# Mutations in an antibody Fv modelled against the protease Prp

A methionine, its flexible side chain at the start of a helix, marks a site on the ribosomal processing cysteine protease Prp from a Tissierellia bacterium. An antibody Fv was varied against this site. All structures and outcomes were computed, so even plausible effects on binding remain unmeasured.

Target: MITITFFKRQGELLGFDSSGHAGYADPGEDIVCAGVSAILYAVANTLSERGANAYIEEGDNRLRVKIVDMSYQDPAIQAVLRVAWTGVIGIEEEYGKFLKIKSKEE

Starting Fv: VH: QVQLVQSGAEVKKPGASVKVSCKASGYSLTDNFVHWVRQAPGQGLEWMGRIFTYSGTTKYAPRLQDRVTMTRDTSTSTVYMELSSLRSEDTAVYYCASMKRNSEYWGQGTTVTVSS VL: DVVMTQSPLSLPVTLGQPASISCKSSQSLEFSDGIHVVNWFQQRPGQSPRRLIYQLSKRDPGVPDRFSGSGSGTDFTLKISRVEAEDVGVYYCLQPLQDPYLFGQGTRLEIK

Backbone model:
């Protein structure tokens, strides 16, 4: 199961921490893992291209992205982070046995 | 070559206003947080506020909030800081800085002297 | 407000010896997942400030590896493993996590 924790402050997103393996299918055939990875890496790359002050950590079945200064408050940065939220919520609606989404207040 | 070039030194009377410009050269000031930081003679650094050049959104230090205004002109890649109701305590070097995650540029500083 | 307190305020060092600058925050800077973010700046005599360290321990491009940042909770340290003549200046810490941004008071590093 993939667990994705979104970090929030007063209703605004700071980032997310995704870990685990969906277990929907074998590696290379797991459309849940592929869909989650595509959404989250697109967001992480977009944040980097826009010069957001992002802390990014990658590992085996792990991606953690957090905006670590007050730049998270900008409406453009929030819109990019909202893409991650909206996208993975959509996957959870269809594949909730393989994906769990949490929030954590900072 | 990438740099931030600030307007020249100013001498002002108490009660006047000053407007300092900060122009990007060698790149466009889009999607940048630009901070203003001042330093009184022999003193440390004081953060005045920031502007995000994409949206024009600003945040100011509470001590200066009633007197400071930051604006931008994206067509000229320039940001401005205006400080009103000047006092002798506002005598300082004023810096602009663009601080992205992996790149940082500071202007050369603008000396503002407030004297009777 | 998160106040950053530096010590020492004056730091005379012999060339080639290590130097250590402390910065303490008035509140914990730890995120819920253990991340800490503190930036360190250097201002050489007559120059604009320059960032050395971001996100606690990452060096900006062109910053020598003799500079390192570390810390946790409220206690943060900038270390210079072997001080060189070009390291003379004033060093500031900053947390970028809450407005207003408050720099530390500065530490003046001098060669004795």
């Amino acid at each position: 199961m993939i667990t994705i924790t979104f970090f929030k402050r007063q209703g605004e997103l700071l980032g997310f921490d995704s870990s685990g393996h969906a277990g929907y299918a074998d590696p290379g055939e797991d459309i849940v893992c592929a869909g989650v990875s595509a959404i989250l890496y697109a967001v992480a790359n977009t944040l980097s291209e826009r010069g957001a002050n992002a802390y990014i950590e990658e590992g085996d079945n792990r991606l953690r992205v957090k905006i670590v200064d007050m730049s998270y408050q900008d409406p453009a940065i929030q819109a990019v982070l909202r893409v991650a939220w909206t996208g993975v919520i959509g996957i959870e609606e269809e594949y909730g046995k393989f994906l769990k989404i949490k929030s954590k207040e900072e | 070559q990438v740099q931030l070039v600030q307007s020249g030194a100013e001498v002002k009377k108490p009660g006047a206003s000053v407007k300092v410009s900060c122009k990007a050269s060698g790149y466009s000031l889009t999607d940048n947080f630009v901070h203003w930081v001042r330093q009184a003679p022999g003193q440390g650094l004081e953060w005045m506020g920031r502007i995000f050049t994409y949206s024009g959104t600003t945040k100011y230090a509470p001590r200066l909030q009633d007197r400071v205004t930051m604006t931008r002109d994206t067509s000229t890649s320039t940001v401005y800081m205006e400080l009103s109701s000047l006092r002798s305590e506002d005598t300082a070097v004023y810096y602009c800085a663009s601080m992205k995650r992996n790149s940082e540029y500071w202007g050369q500083g603008t000396t503002v002297t407030v004297s009777s | 407000d998160v106040v950053m307190t530096q010590s020492p305020l004056s730091l005379p060092v012999t060339l080639g010896q290590p130097a250590s600058i402390s910065c303490k925050s008035s509140q914990s800077l730890e995120f819920s997942d253990g991340i800490h973010v503190v930036n360190w700046f250097q201002q050489r005599p007559g120059q604009s400030p320059r960032r050395l360290i971001y996100q606690l321990s990452k060096r900006d491009p062109g910053v020598p590896d003799r500079f390192s940042g570390s810390g946790s909770g409220t206690d943060f340290t900038l270390k210079i493993s072997r001080v060189e003549a070009e390291d003379v200046g004033v060093y500031y810490c900053l947390q970028p996590l809450q407005d207003p941004y408050l720099f530390g008071q500065g530490t003046r590093l001098e060669i004795k």

H: and L: mark heavy- and light-chain residues, numbered sequentially along each chain; unprefixed residues belong to Prp. Each mutant was compared with the parent sequence, the best design at that point.

Initially, the heavy chain met helical residues around Arg50 and Ser71 and the loop residue Asp74. The light chain covered the strand residues Tyr55 and Lys66 and the loop at Val68.

## 1. H:F52Y

H:F52Y raised the predicted affinity and was carried forward. In CDR-H2, phenylalanine had rested against Asp74. Tyrosine kept that contact, packed against Arg50 and Ile77, and hydrogen-bonded to Arg50, suggesting that a ring with a polar tip suited this partly charged surface.

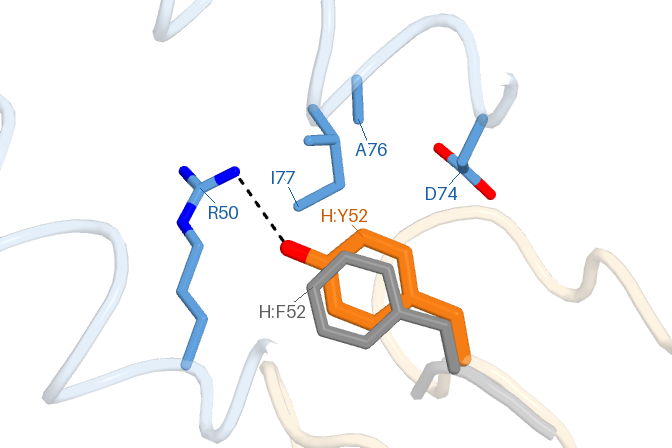
H:F52Y beside Arg50, Asp74, Ala76 and Ile77, with the old side chain in gray, the new one in orange and target residues in blue. Here and below, any dashes link polar atoms that lie close in one sampled model; the discussion ignores those that don't recur across predictions.

## 2. H:F33Y/H:Y52I/L:V37L

H:F33Y/H:Y52I/L:V37L ranked far worse. In the parent sequence, H:Phe33 lay against Ala52, Ser71 and Ile77, beside H:Tyr52, while L:Val37 touched Val68. The mutant could not be placed reliably, leaving its contacts and the responsible mutation unknown.

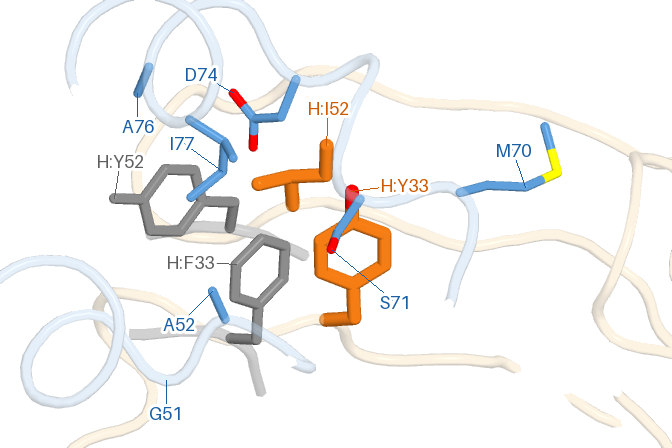
H:F33Y and H:Y52I near Ala52, Ser71, Asp74 and Ile77.

## 3. H:D31K/H:R50E/H:Y52A/H:Y54I

With H:D31K/H:R50E/H:Y52A/H:Y54I, predicted affinity fell steeply. No dependable complex emerged. Lysine replaced an aspartate salt-bridged to the target's Arg50, possibly creating repulsion, but the rings contacting Ile77 and Ala76 were removed too, and a peripheral CDR-H2 charge was reversed.

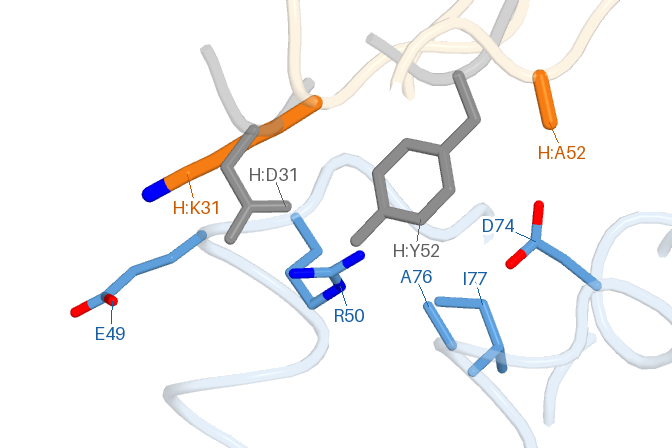
H:Y52A and H:D31K near Arg50, Asp74 and Ile77.

## 4. H:Y52S/H:S55D/L:D99M

H:Y52S/H:S55D/L:D99M gave a large predicted loss. Its binding geometry was unresolved. Besides removing the tyrosine ring, it replaced a serine hydrogen-bonded to Asp74 with a potentially repulsive carboxylate. L:Asp99 had only grazed Met70.

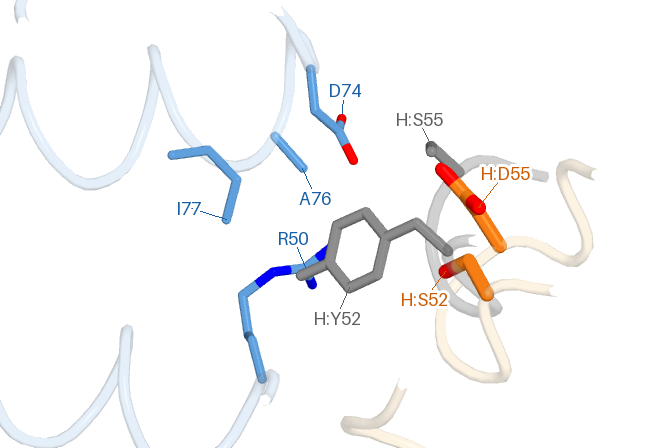
H:Y52S and H:S55D near Arg50, Asp74 and Ala76.

## 5. L:D33E

The L:D33E mutant was predicted to bind worse. This CDR-L1 aspartate had formed salt bridges with Arg64 and Lys66, whereas glutamate merely brushed Arg64. The charge was unchanged, so the extra methylene probably misplaced the carboxylate.

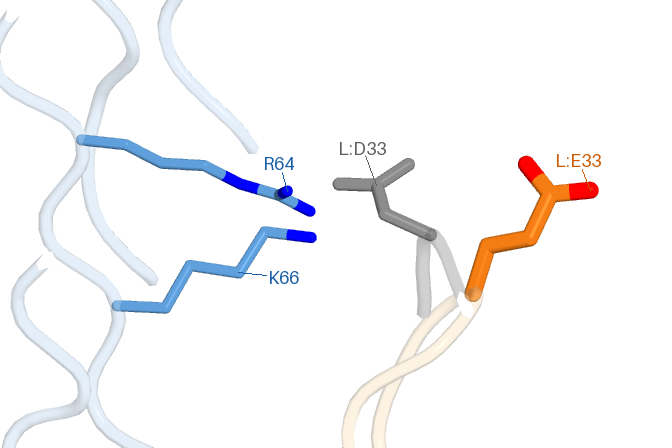
L:D33E beside Arg64 and Lys66.

## 6. H:R50P/L:S32N/L:P96Q/L:D99W

Predicted affinity was much lower for H:R50P/L:S32N/L:P96Q/L:D99W. The model found no convincing placement. L:Ser32 had hydrogen-bonded to Lys66 and the L:Pro96 backbone to Asn53, while the other replaced residues lay near Met70. Adding one proline and removing another may have reshaped the loops.

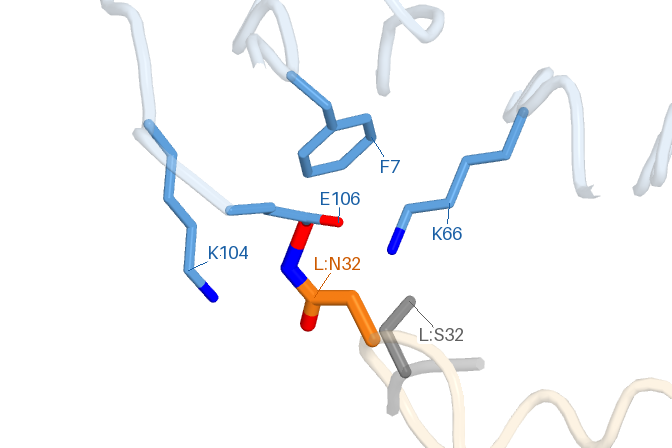
L:S32N near Lys66, Lys104 and Glu106.

## 7. L:F31H

L:F31H left predicted affinity essentially unchanged and was not kept. Histidine retained the phenylalanine's packing on Val68 but not on Lys66, and H:Arg101 gained contact with Ala54. A smaller, more polar ring appeared tolerable here.

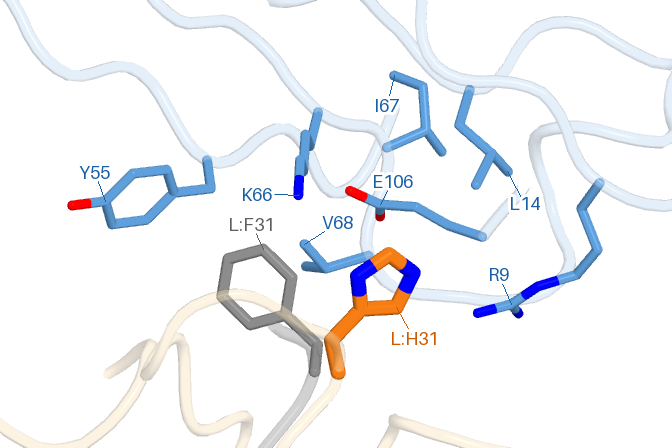
L:F31H beside Lys66 and Val68.

## 8. H:S28T/H:Y52F/H:K100Y/L:F31H

H:S28T/H:Y52F/H:K100Y/L:F31H ranked worse. H:Phe52 touched Asp74 and Ala76 but lost Arg50 and Ile77, and L:His31 again lacked the Lys66 contact. Neither H:Thr28 nor H:Tyr100 engaged Prp consistently. Given mutants 1 and 7, removing the H:Tyr52 hydroxyl was a likely contributor.

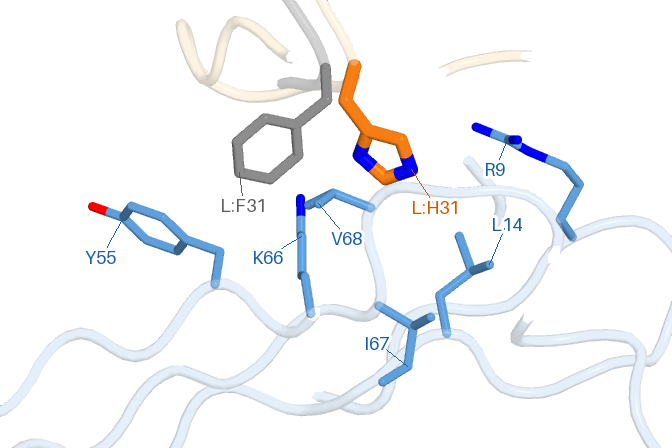
L:F31H near Tyr55, Lys66 and Val68.

## 9. L:D33S

For L:D33S, predicted affinity dropped sharply. No trustworthy complex was obtained. Short, neutral serine could not reproduce the salt bridges to Arg64 and Lys66, and presumably offered nothing in their place.

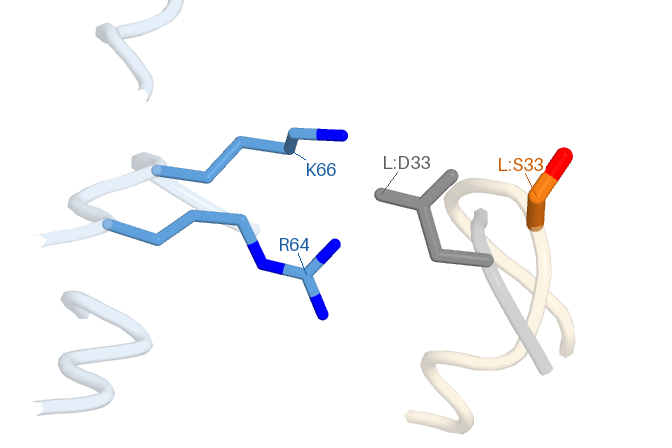
L:D33S near Arg64 and Lys66.

## 10. H:N32H

H:N32H produced a predicted gain and entered the parent sequence. In CDR-H1, asparagine had hydrogen-bonded to the Glu49 backbone, whereas histidine made no lasting contact. The H:Tyr52 hydrogen bond moved to the Arg50 backbone, H:Tyr54 reached Arg50 and L:Phe31 reached Glu106, while H:Phe33 left Ala52 and Ile77. These mixed shifts did not clearly explain the gain.

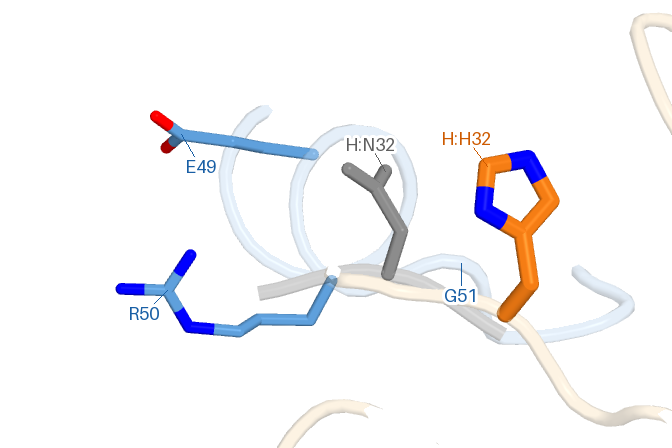
H:N32H beside Glu49, Arg50 and Gly51.

## 11. H:H32N/H:R101F/L:H36T/L:P96Y

H:H32N/H:R101F/L:H36T/L:P96Y was predicted to bind far better and became the parent sequence, restoring H:Asn32. In CDR-H3, H:Arg101 had lacked a steady partner. Phenylalanine packed against Asn53, Ala54, Tyr55 and Val68, and its backbone hydrogen-bonded to Asn53. L:Tyr96 kept the proline's contact with Asp69 but lost a backbone hydrogen bond to Met70, while H:Asn32 and L:Thr36 made no stable contacts. Covering the largely hydrophobic patch with a ring was the most plausible source of the gain, although H:R101F was never tested alone.

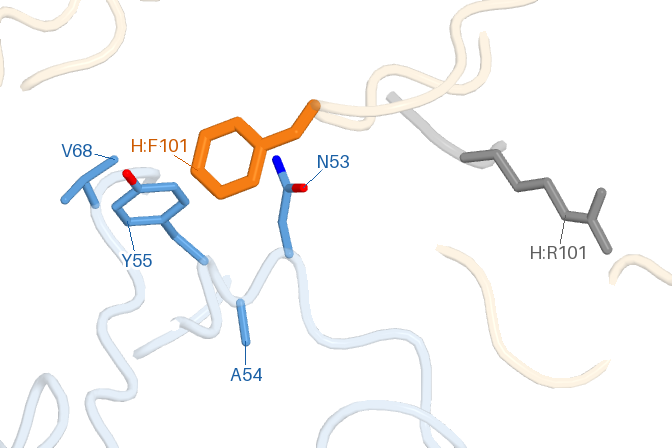
H:R101F against Asn53, Ala54, Tyr55 and Val68.

## 12. H:F33Y/H:Y52I/L:Y96S

A large predicted loss followed H:F33Y/H:Y52I/L:Y96S. H:Tyr33 kept Ser71 and added a hydrogen bond to Asp74, but H:Ile52 gave up Arg50 and Ile77 and scarcely reached Asp74. L:Ser96 only skimmed Asp69, and H:Phe101 lost its hold on Asn53 and Tyr55. The new hydrogen bond apparently could not offset the reduced packing.

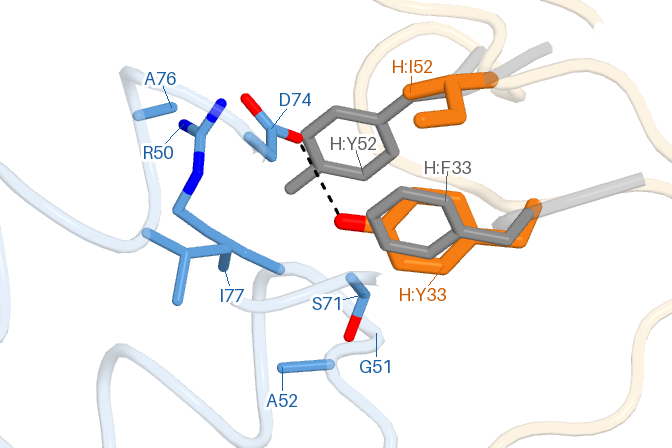
H:F33Y and H:Y52I near Arg50, Ser71, Asp74 and Ile77.

## 13. L:D99Y

L:D99Y ranked about level with the parent sequence, which was retained. Both side chains at this CDR-L3 position lay against Met70, while H:Arg50 lost its contact there. The ring found no new partner, suggesting a permissive position.

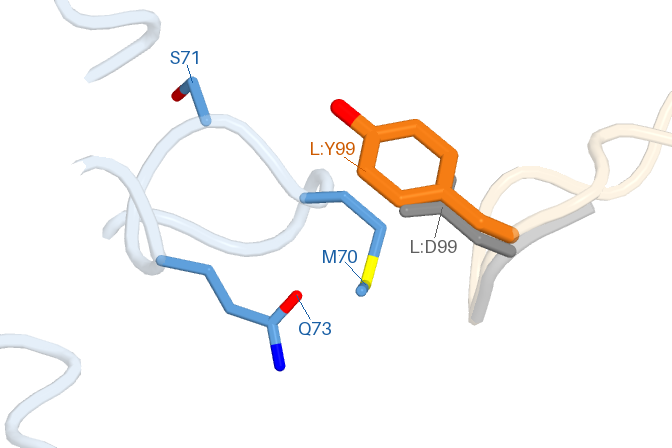
L:D99Y near Met70, Ser71 and Gln73.

## 14. L:Q98W

Predicted affinity fell with L:Q98W. Glutamine had lightly touched Arg9 and Met70. Tryptophan packed against Arg9, but the H:Phe33–Asp74, H:Arg50–Met70 and H:Phe101–Asn53 packing disappeared, despite new heavy-chain contacts with Gly51 and Asp74. The bulky indole may have shifted the Fv unfavorably.

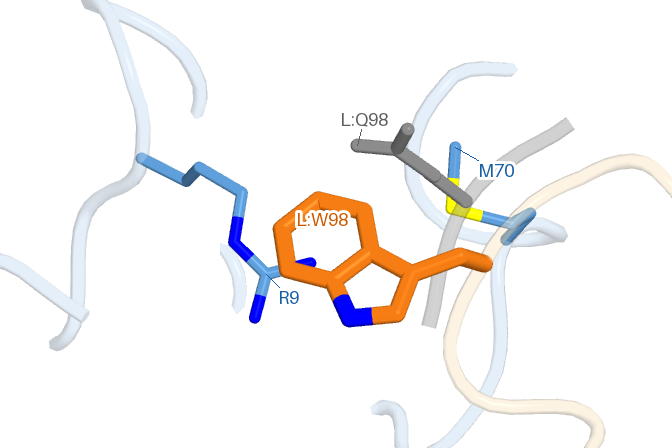
L:Q98W beside Arg9 and Met70.

## 15. H:Y52I

H:Y52I alone ranked far worse. Isoleucine kept the Asp74 contact but lost the packing on Arg50 and Ile77 and the hydrogen bond to the Arg50 backbone. The H:Asp31–Arg50 salt bridge also broke, although H:Tyr54 gained a hydrogen bond to Arg50. A branched aliphatic side chain apparently lacked the reach and polar tip needed here, which could account for much of the loss in mutants 2 and 12.

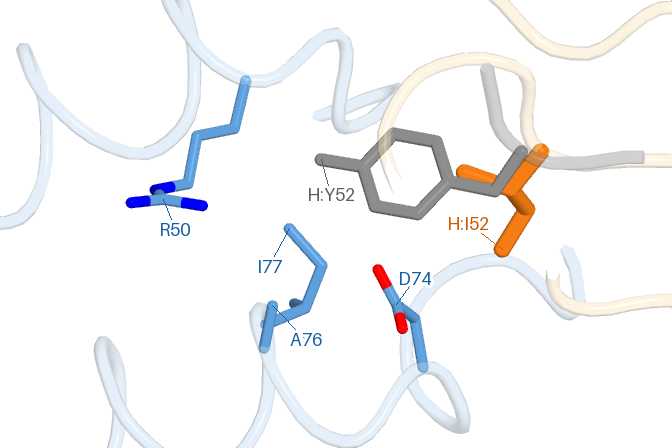
H:Y52I near Arg50, Asp74, Ala76 and Ile77.

## 16. H:S55A/L:D33Q/L:L97D

H:S55A/L:D33Q/L:L97D had higher predicted affinity and was adopted. L:Asp97 kept the leucine's backbone hydrogen bond to Arg9 and replaced packing with a salt bridge. L:Gln33 gave up the salt bridges to Arg64 and Lys66, but hydrogen-bonded to Lys104 and, through its backbone, to Glu106. Being neutral, it also removed a like-charge pairing with Glu106. H:Ala55, like the serine before it, made only marginal contact. The new polar interactions may have compensated where L:D33E and L:D33S had not, but individual contributions were not separated.

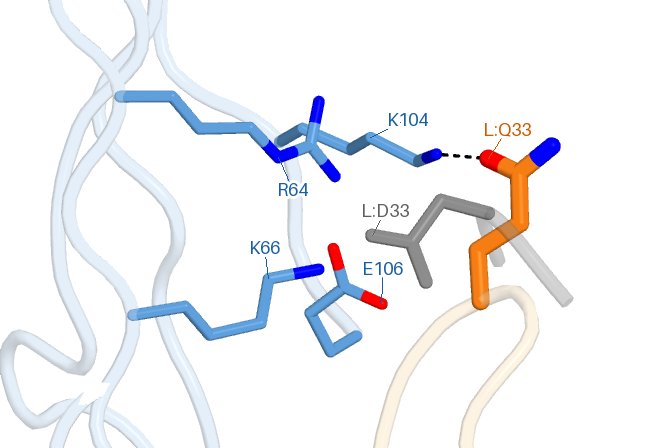
L:D33Q among Arg64, Lys66, Lys104 and Glu106.

## What the predictions favor against Prp

Mutant 16 was the best design overall, ranking far better than the start with a confidently modelled interface. It carried H:F52Y/H:S55A/H:R101F/L:D33Q/L:H36T/L:P96Y/L:L97D.

Final Fv: VH: QVQLVQSGAEVKKPGASVKVSCKASGYSLTDNFVHWVRQAPGQGLEWMGRIYTYAGTTKYAPRLQDRVTMTRDTSTSTVYMELSSLRSEDTAVYYCASMKFNSEYWGQGTTVTVSS VL: DVVMTQSPLSLPVTLGQPASISCKSSQSLEFSQGITVVNWFQQRPGQSPRRLIYQLSKRDPGVPDRFSGSGSGTDFTLKISRVEAEDVGVYYCLQYDQDPYLFGQGTRLEIK

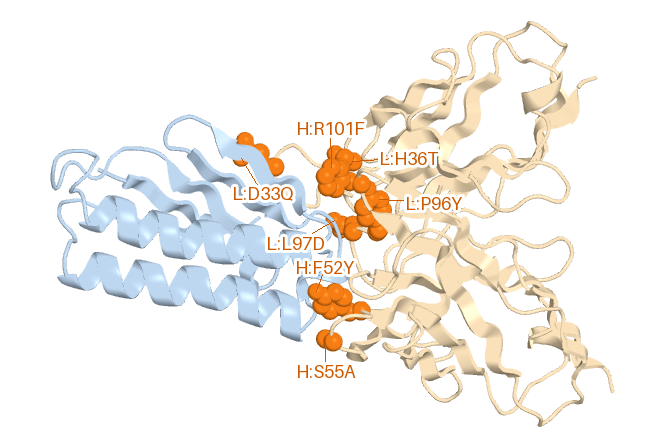
The final complex, with Prp in pale blue, the Fv in pale orange and side chains differing from the start as orange spheres.

The predictions most clearly favored tyrosine at H:52, spanning Arg50, Asp74 and Ile77 and supplying a hydrogen bond. H:Phe33 packed alongside it, and H:Asp31 paired with Arg50. The other main element, supported only in combination, was phenylalanine at H:101 over Ala54, Tyr55 and Val68.

On the light chain, the best design placed rings at L:31 and L:96 near Val68 and Asp69, an acid at L:97 opposite Arg9, and a neutral amide at L:33 beside Lys104 and Glu106. L:31 tolerated histidine, and L:99 accepted either aspartate or tyrosine against Met70.

The predictions argued against small or aliphatic residues at H:52, tryptophan at L:98, and changes at L:33 that gave up its salt bridges without finding new polar partners.